# Designing a Minibinder Against MobC

A lone phenylalanine sits among the leucines of a largely helical site on MobC, a plasmid mobilization relaxosome protein from Vibrionaceae. An 87-residue minibinder was varied against this site. All structures and binding outcomes here were computed, not measured.

Target: MPKKENRNVPISFRLTESEYSPFKLILETTELTRTEFFRRVFLNNEYHFDVKEKPSQDYERLLFLFNKTSNNLNQVAHKLNSAYRGDVVSEKVYLETLNNLVSIERLLRGALEKC

Starting binder: MLEEEWEAFRRIIPVIFGLEGLAELIDEMIELGLIDEEELAEIIERLPKVFYELYIQTGEIDSPEEREYFERFLEAFAEFREERRRR

The predicted pose of the binder on its target:
């Protein structure tokens, strides 16, 4: 009789062509099915995904504040786009302001993901 | 260190920029060590530029008093940073 651990949990996913490409040669040269190959990759764990296991109270608070901030930054970006289309700001000012805005958002998002 | 610069700057964010949570978000990130000194300096440098250019040119800062307050803050902040660098 097998051990009590059957593979009862279905998991499915899809990859883009570029995501799959690095594994294509290996899968062509192995006897493993795609399912078994990727199962072994995940279970051998030589490779850590940065997946947050459980939100802490700190993370939940940060996520709330970040979402609120992100919505406000999107409103600023909308105002910037409208000002550019209305010829209120020059193309130079538009591009510099957009670059600053995107840089701030990217930096805050990166900091959140370190949590 | 940039904490004194941040302390001065964070008090103006909700008043002038109207971004209620931004100062609080950054404070929490600093306390948790999620933003290093270089990252904080980048935010302090970029954020006023976004709001100064956009808000002045779109009329969101349309009173002389608000404009003068914002401009005095930027001047004081730049002088404060310059004084810290001389040490």
């Amino acid at each position: 009789m097998p051990k009590k651990e059957n593979r009862n949990v279905p998991i499915s996913f899809r990859l883009t062509e570029s995501e799959y490409s690095p594994f294509k040669l290996i899968l062509e040269t192995t006897e493993l099915t795609r399912t078994e190959f990727f199962r072994r990759v995940f279970l051998n764990n030589e490779y850590h995904f940065d997946v947050k296991e459980k939100p802490s109270q700190d993370y939940e608070r940060l996520l709330f504040l970040f979402n609120k901030t992100s919505n406000n930054l999107n409103q600023v970006a909308h105002k910037l786009n409208s000002a550019y289309r209305g010829d209120v700001v020059s193309e130079k000012v538009y591009l510099e302001t957009l670059n600053n805005l995107v840089s701030i958002e990217r930096l805050l998002r990166g900091a959140l993901e370190k949590c | 260190m940039l904490e004194e610069e941040w302390e001065a700057f964070r008090r103006i964010i909700p008043v002038i920029f109207g971004l209620e949570g931004l100062a609080e978000l950054i404070d929490e990130m600093i306390e948790l060590g999620l933003i290093d000194e270089e990252e904080l300096a980048e935010i302090i440098e970029r954020l006023p530029k976004v709001f100064y250019e956009l808000y002045i040119q779109t009329g969101e800062i349309d009173s002389p008093e608000e404009r003068e307050y914002f401009e005095r803050f930027l001047e004081a902040f730049a002088e404060f940073r310059e004084e810290r660098r001389r040490r």

Each candidate carried replacements in the binder and was compared with the parent sequence, the best design up to that point.

## 1. M29W/I43L

Binder Met29 lay against target Leu108, Ala111 and Leu112, and Ile43 against target Leu107. Following these replacements, predicted binding was far weaker. The complex could not be modelled reliably. Tryptophan may have been too bulky, but the two changes were not separated.

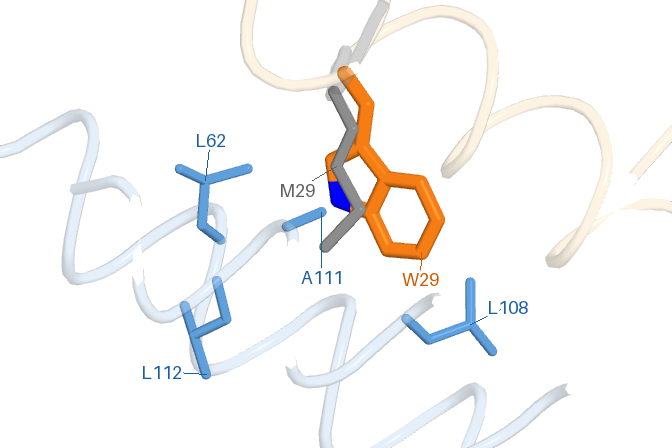
M29W beside target Leu108, Ala111 and Leu112, with the old side chain gray, the new orange and target residues blue. The close-ups each come from a single predicted structure, whose polar contacts are dashed; the discussion ignores those that don't recur across predictions.

## 2. G21D/L54V

Binder Gly21 grazed target Thr69, while Leu54 rested on target Val76, Lys79 and Leu80. The predicted effect was a large improvement, and this candidate became the parent sequence.

Asp21 formed a salt bridge with target Lys68 and a backbone hydrogen bond with Thr69. Val54 kept leucine's partners, and binder Tyr55 reached target Val76 and Lys79. Charge pairing, a closer fit around the smaller valine, or both could account for the gain.

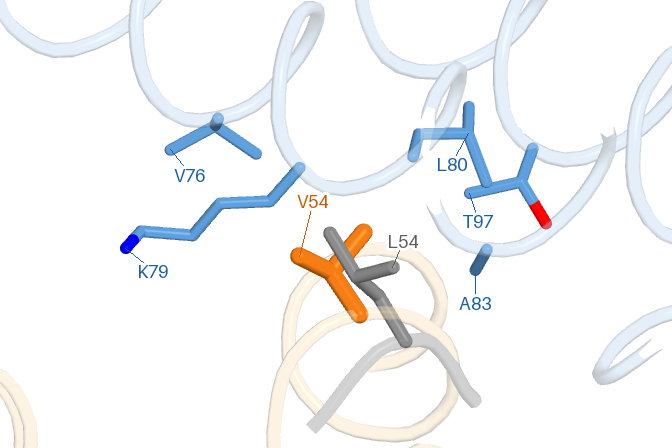
L54V near target Val76, Lys79 and Leu80.

## 3. E53V

Binder Glu53 leaned on target Val93. In the model, valine seemed to help binding, and it was carried into the parent sequence.

Val53 touched target Thr97 as well as Val93, and binder Leu22 gained a backbone hydrogen bond with target Asn72. A nonpolar side chain probably suited this patch better than a carboxylate, which is costly to shield from water.

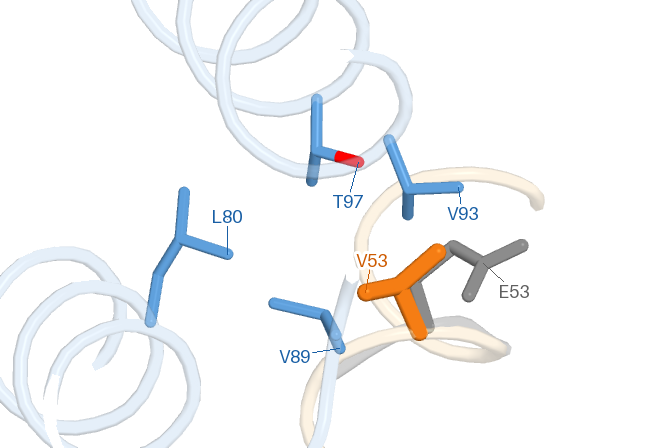
E53V near target Val93 and Thr97.

## 4. R46K/Q57E

Binder Arg46 lay along target Asn100, Ser103 and Ile104, hydrogen-bonding to Asn100; Gln57 skimmed target Val88, Val89 and Val93. The pair produced predicted binding equivalent to the parent sequence's and was not kept.

Lys46 retained arginine's neighbors but hydrogen-bonded to target Ser103 instead, apparently an even trade. Glu57 remained peripheral.

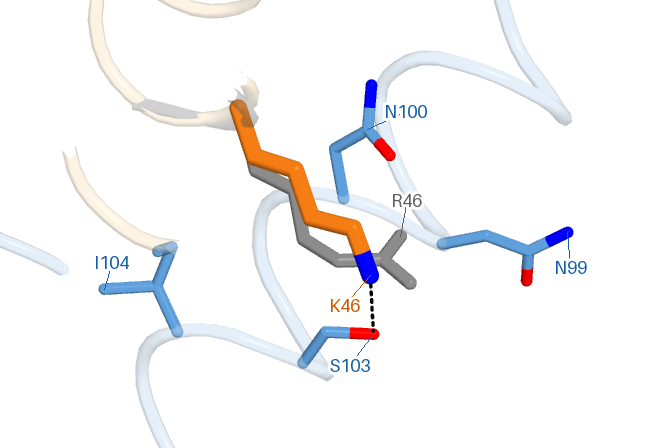
R46K near target Asn100, Ser103 and Ile104.

## 5. M29V/I43T

Binder Met29 spanned target Leu108, Ala111 and Leu112, with Ile43 on target Leu107. For this pair, predicted binding was lower.

Val29 reached only Ala111, and Thr43 scarcely met Leu107. Both smaller side chains probably left hydrophobic surface poorly covered, though their separate costs were unknown.

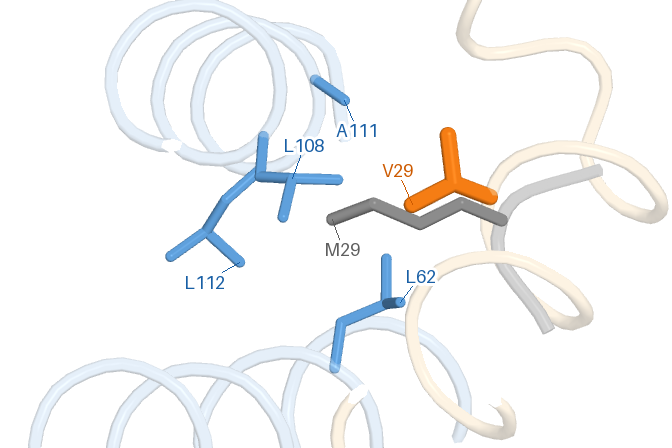
M29V near target Leu108, Ala111 and Leu112.

## 6. V50Y

Binder Val50 nestled against target Thr97, Asn100 and Leu101. The modelled interaction suffered with tyrosine.

Tyr50 lost Asn100, and the distant backbone hydrogen bonds of binder Asp21 and Leu22 disappeared. The ring may have been too large, shifting the whole binder.

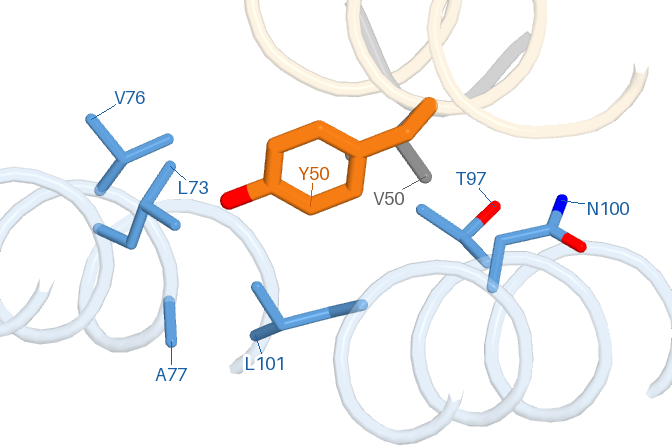
V50Y near target Thr97, Asn100 and Leu101.

## 7. D36T/R46K

Binder Asp36, in a loop, had no persistent partner; Arg46 hydrogen-bonded to target Asn100. After both replacements, the binder was predicted to hold about as strongly as before, and the parent sequence stayed.

Thr36 only brushed target Lys114, while Lys46 again bonded to target Ser103. Binder Ile35 left target Leu107 without evident cost.

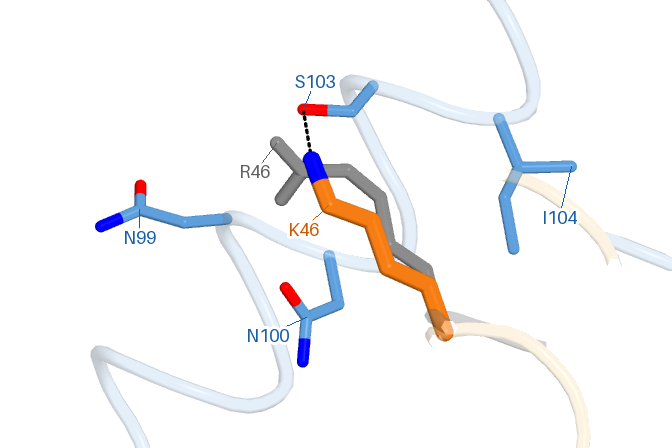
R46K beside target Asn100, Ser103 and Ile104.

## 8. R46K

Here binder Arg46, lying over target Asn100, Ser103 and Ile104, was replaced alone. The predicted effect was neutral, and lysine was not adopted.

The hydrogen bond again moved to Ser103. Either long, basic side chain seemed able to cover Ile104 while offering its tip to a polar neighbor.

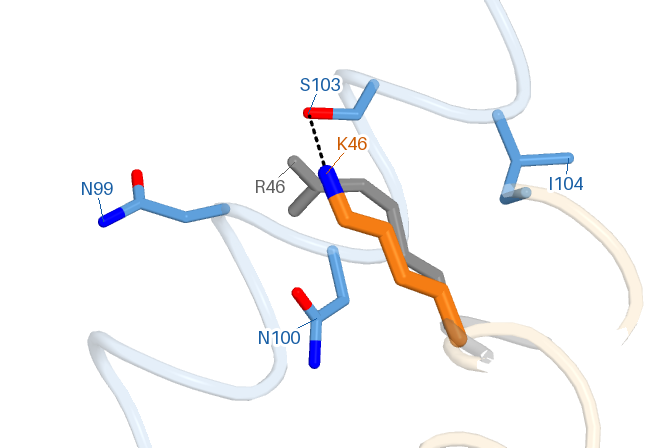
R46K with target Asn99, Asn100, Ser103 and Ile104.

## 9. E24R/E39D

Binder Glu24 touched target Leu65; Glu39 touched target Leu107 and paired with Lys114. These replacements seemed not to matter for predicted binding and were left behind.

Arg24 barely reached Leu65, while the shorter Asp39 preserved both the packing and the salt bridge. Position 24 was probably exposed enough to tolerate a charge reversal.

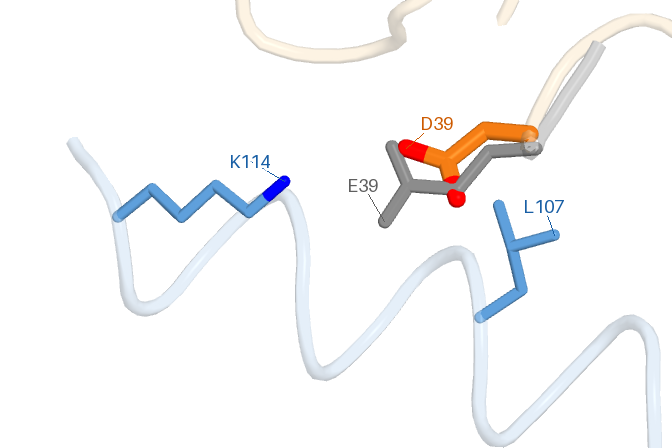
E39D near target Leu107 and Lys114.

## 10. I26Y

Binder Ile26 sat against target Leu108. Tyrosine produced far looser predicted binding than the parent sequence.

Tyr26 still touched Leu108, but contacts elsewhere vanished, including binder Leu32 with target Asp58 and binder Ile35 with target Leu107. The bulky ring may have disturbed the fit, although the contacts did not explain so large a drop.

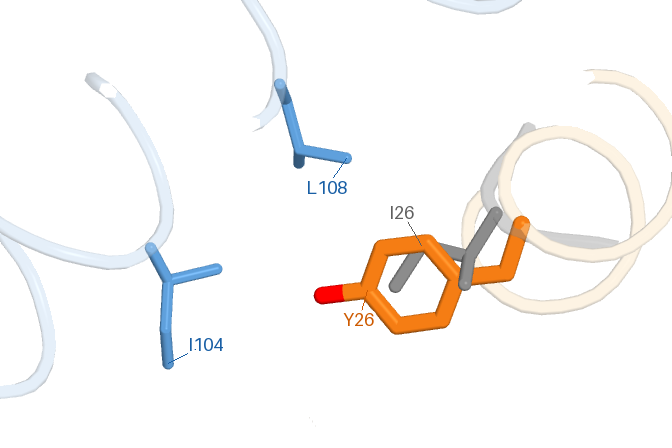
I26Y near target Ile104 and Leu108.

## 11. L19F/E28K

Binder Leu19 rested on target Asn72, and Glu28 formed a salt bridge with target Arg61. For this candidate, computed binding was lower.

Phe19 additionally reached target Val76, and Lys28 turned to target Asp58 and Leu62, while binder Asp21 and Leu22 lost their backbone hydrogen bonds. Either the ring's bulk or a positive charge near Arg61 could have been responsible.

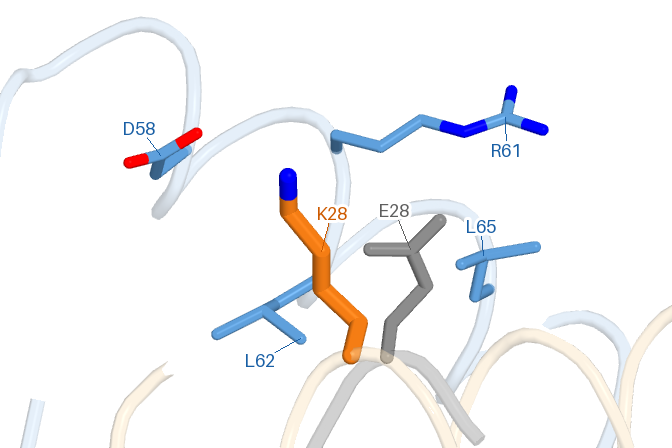
E28K near target Asp58, Arg61 and Leu62.

## 12. E42K/L47F

Binder Glu42 lay on target Leu107, and Leu47 on target Ile104. The predicted interaction suffered.

Both new residues kept those partners, so the direct contacts offered no explanation. Crowding by Phe47 or the charge reversal at 42 remained possible causes.

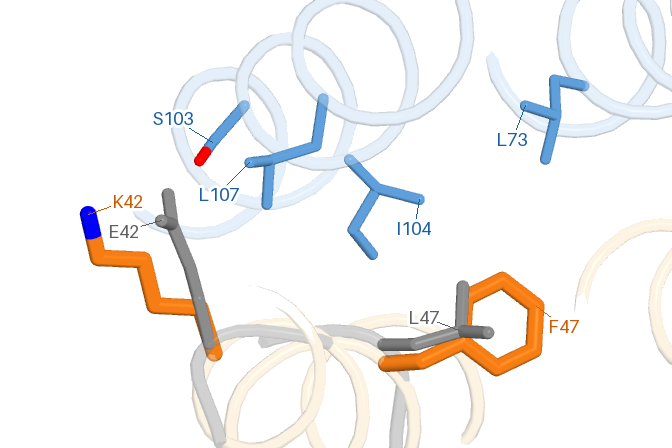
E42K and L47F near target Ile104 and Leu107.

## 13. L22F/L32R

Binder Leu22 touched target Thr69 and Leu73 and made a backbone hydrogen bond with Asn72; Leu32 touched target Asp58 and Leu62. Following the replacements, the binder was expected to bind more weakly.

Phe22 reached target Leu108 but lost the hydrogen bond. Arg32 paired with Asp58 yet approached the like-charged target Arg61. Crowding or repulsion may have outweighed the added contacts.

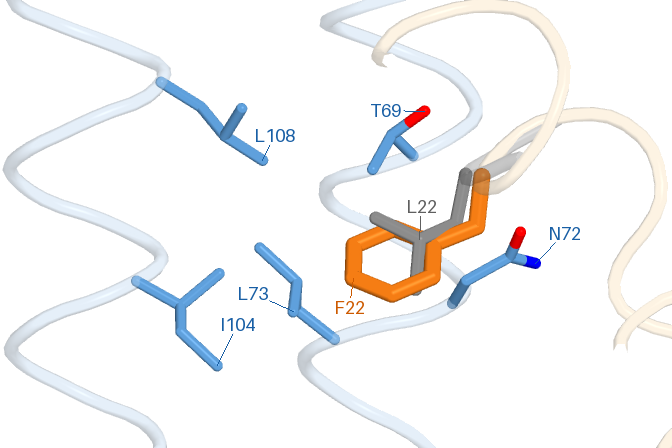
L22F near target Thr69, Leu73 and Leu108.

## 14. L32M

Binder Leu32 bordered target Asp58 and Leu62. The effect of methionine on predicted binding was neutral, so leucine stayed.

Met32 kept the same partners, consistent with one flexible nonpolar side chain standing in for another.

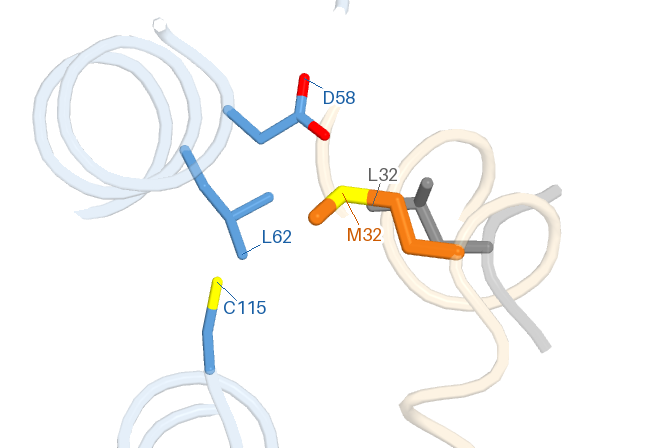
L32M near target Asp58 and Leu62, with the old binder overlaid on the new pose.

## 15. D36T

Binder Asp36 had no lasting contact with the target. Threonine alone seemed not to matter for modelled binding and was not retained.

It grazed target Lys114, and binder Ile35 again left target Leu107. This loop position apparently contributed little.

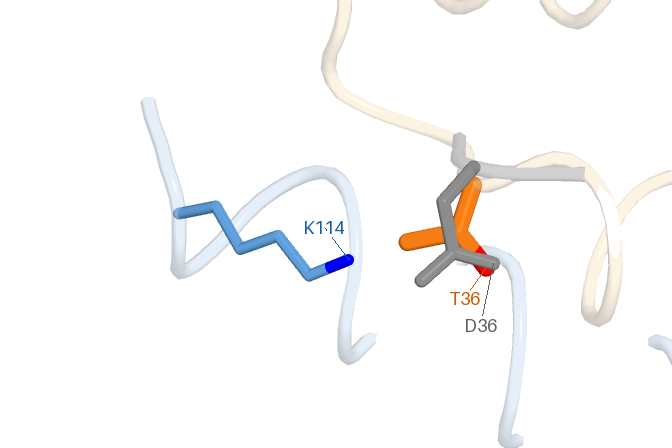
D36T near target Lys114.

## 16. L19T

Binder Leu19 lay in a loop against target Asn72. Threonine gave roughly equivalent predicted binding, leaving the parent sequence in place.

Thr19 hardly touched Asn72, while binder Phe17 reached target Val76. The backbone hydrogen bonds of binder Asp21 and Leu22 disappeared here too, so their loss alone probably did not explain the earlier declines.

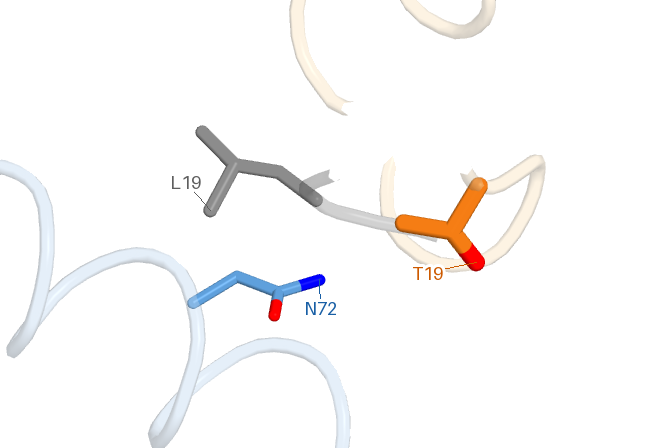
L19T near target Asn72, with the old binder overlaid on the new pose.

## 17. L32N/I35F

Binder Leu32 met target Asp58 and Leu62, and Ile35 met target Leu107. For this pair, predicted binding was lower.

Asn32 had no stable partner, Phe35 moved to target Ala111, and binder Leu34 stopped packing against target Lys114. Uncovering Leu62 or rearranging the loop could each have been costly.

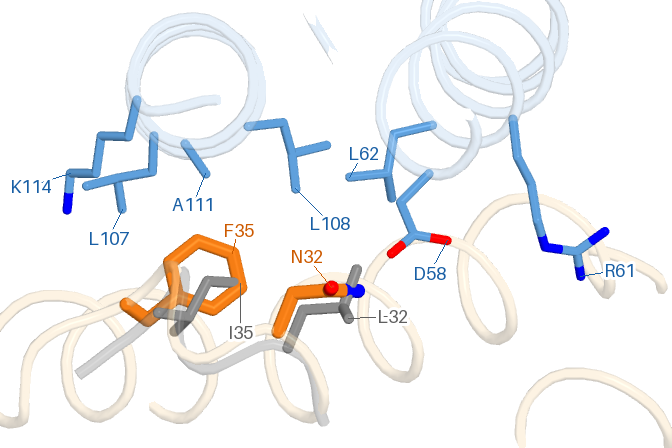
L32N and I35F near target Asp58, Leu62, Leu107 and Ala111.

## 18. E28A/L32K

Binder Glu28 paired with target Arg61, beside Leu32 on target Asp58 and Leu62. The modelled interaction was essentially unaffected, and the parent sequence stayed.

Ala28 gave up its salt bridge, while Lys32 formed one with Asp58. The changes may have offset each other, or neither bridge mattered much.

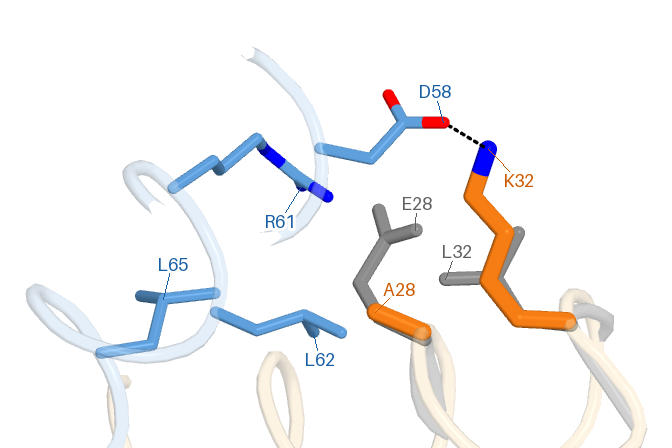
E28A and L32K near target Asp58, Arg61 and Leu62.

## The final design

Candidate 3 was the best overall, carrying G21D/E53V/L54V. It had a confidently modelled interface and was predicted to bind far better than the starting binder.

Final binder: MLEEEWEAFRRIIPVIFGLEDLAELIDEMIELGLIDEEELAEIIERLPKVFYVVYIQTGEIDSPEEREYFERFLEAFAEFREERRRR

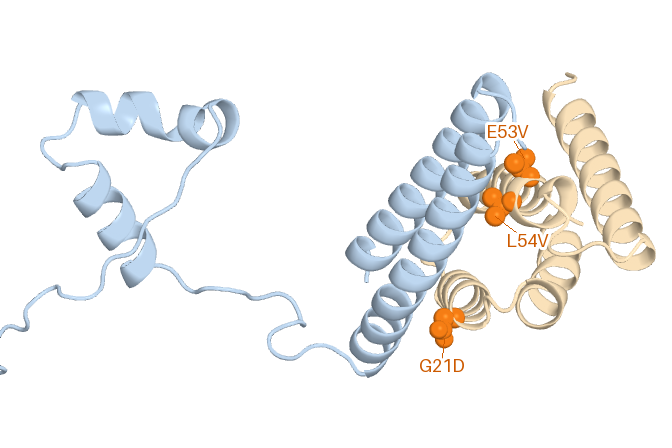
The final complex, with the target pale blue, the binder pale orange and side chains differing from the start as orange spheres.

## What this target wants

The predictions favored compact or flexible nonpolar side chains along the binder's second and third helices. Binder Leu22 and Leu25 covered target Leu65, Phe66, Thr69 and Leu73. Binder Ile26, Met29, Ile43 and Leu47 covered the stretch from target Ile104 to Leu112, and valines at 50, 53 and 54 fitted around target Val76, Leu80, Val93, Thr97 and Leu101. Of the three retained replacements, only Val53 was shown to help predicted binding on its own.

At the rim, the favored design placed binder Asp21, Glu39 and Glu60 opposite target Lys68, Lys114 and Lys79, respectively. Position 46 accepted arginine or lysine, position 32 accepted leucine or methionine, and positions 19 and 36 tolerated threonine.

The predictions argued against tyrosine at 50 and especially at 26. Every other candidate that introduced an aromatic ring also fared worse, as did shrinking 29 and 43 together, although those paired replacements left the individual causes uncertain.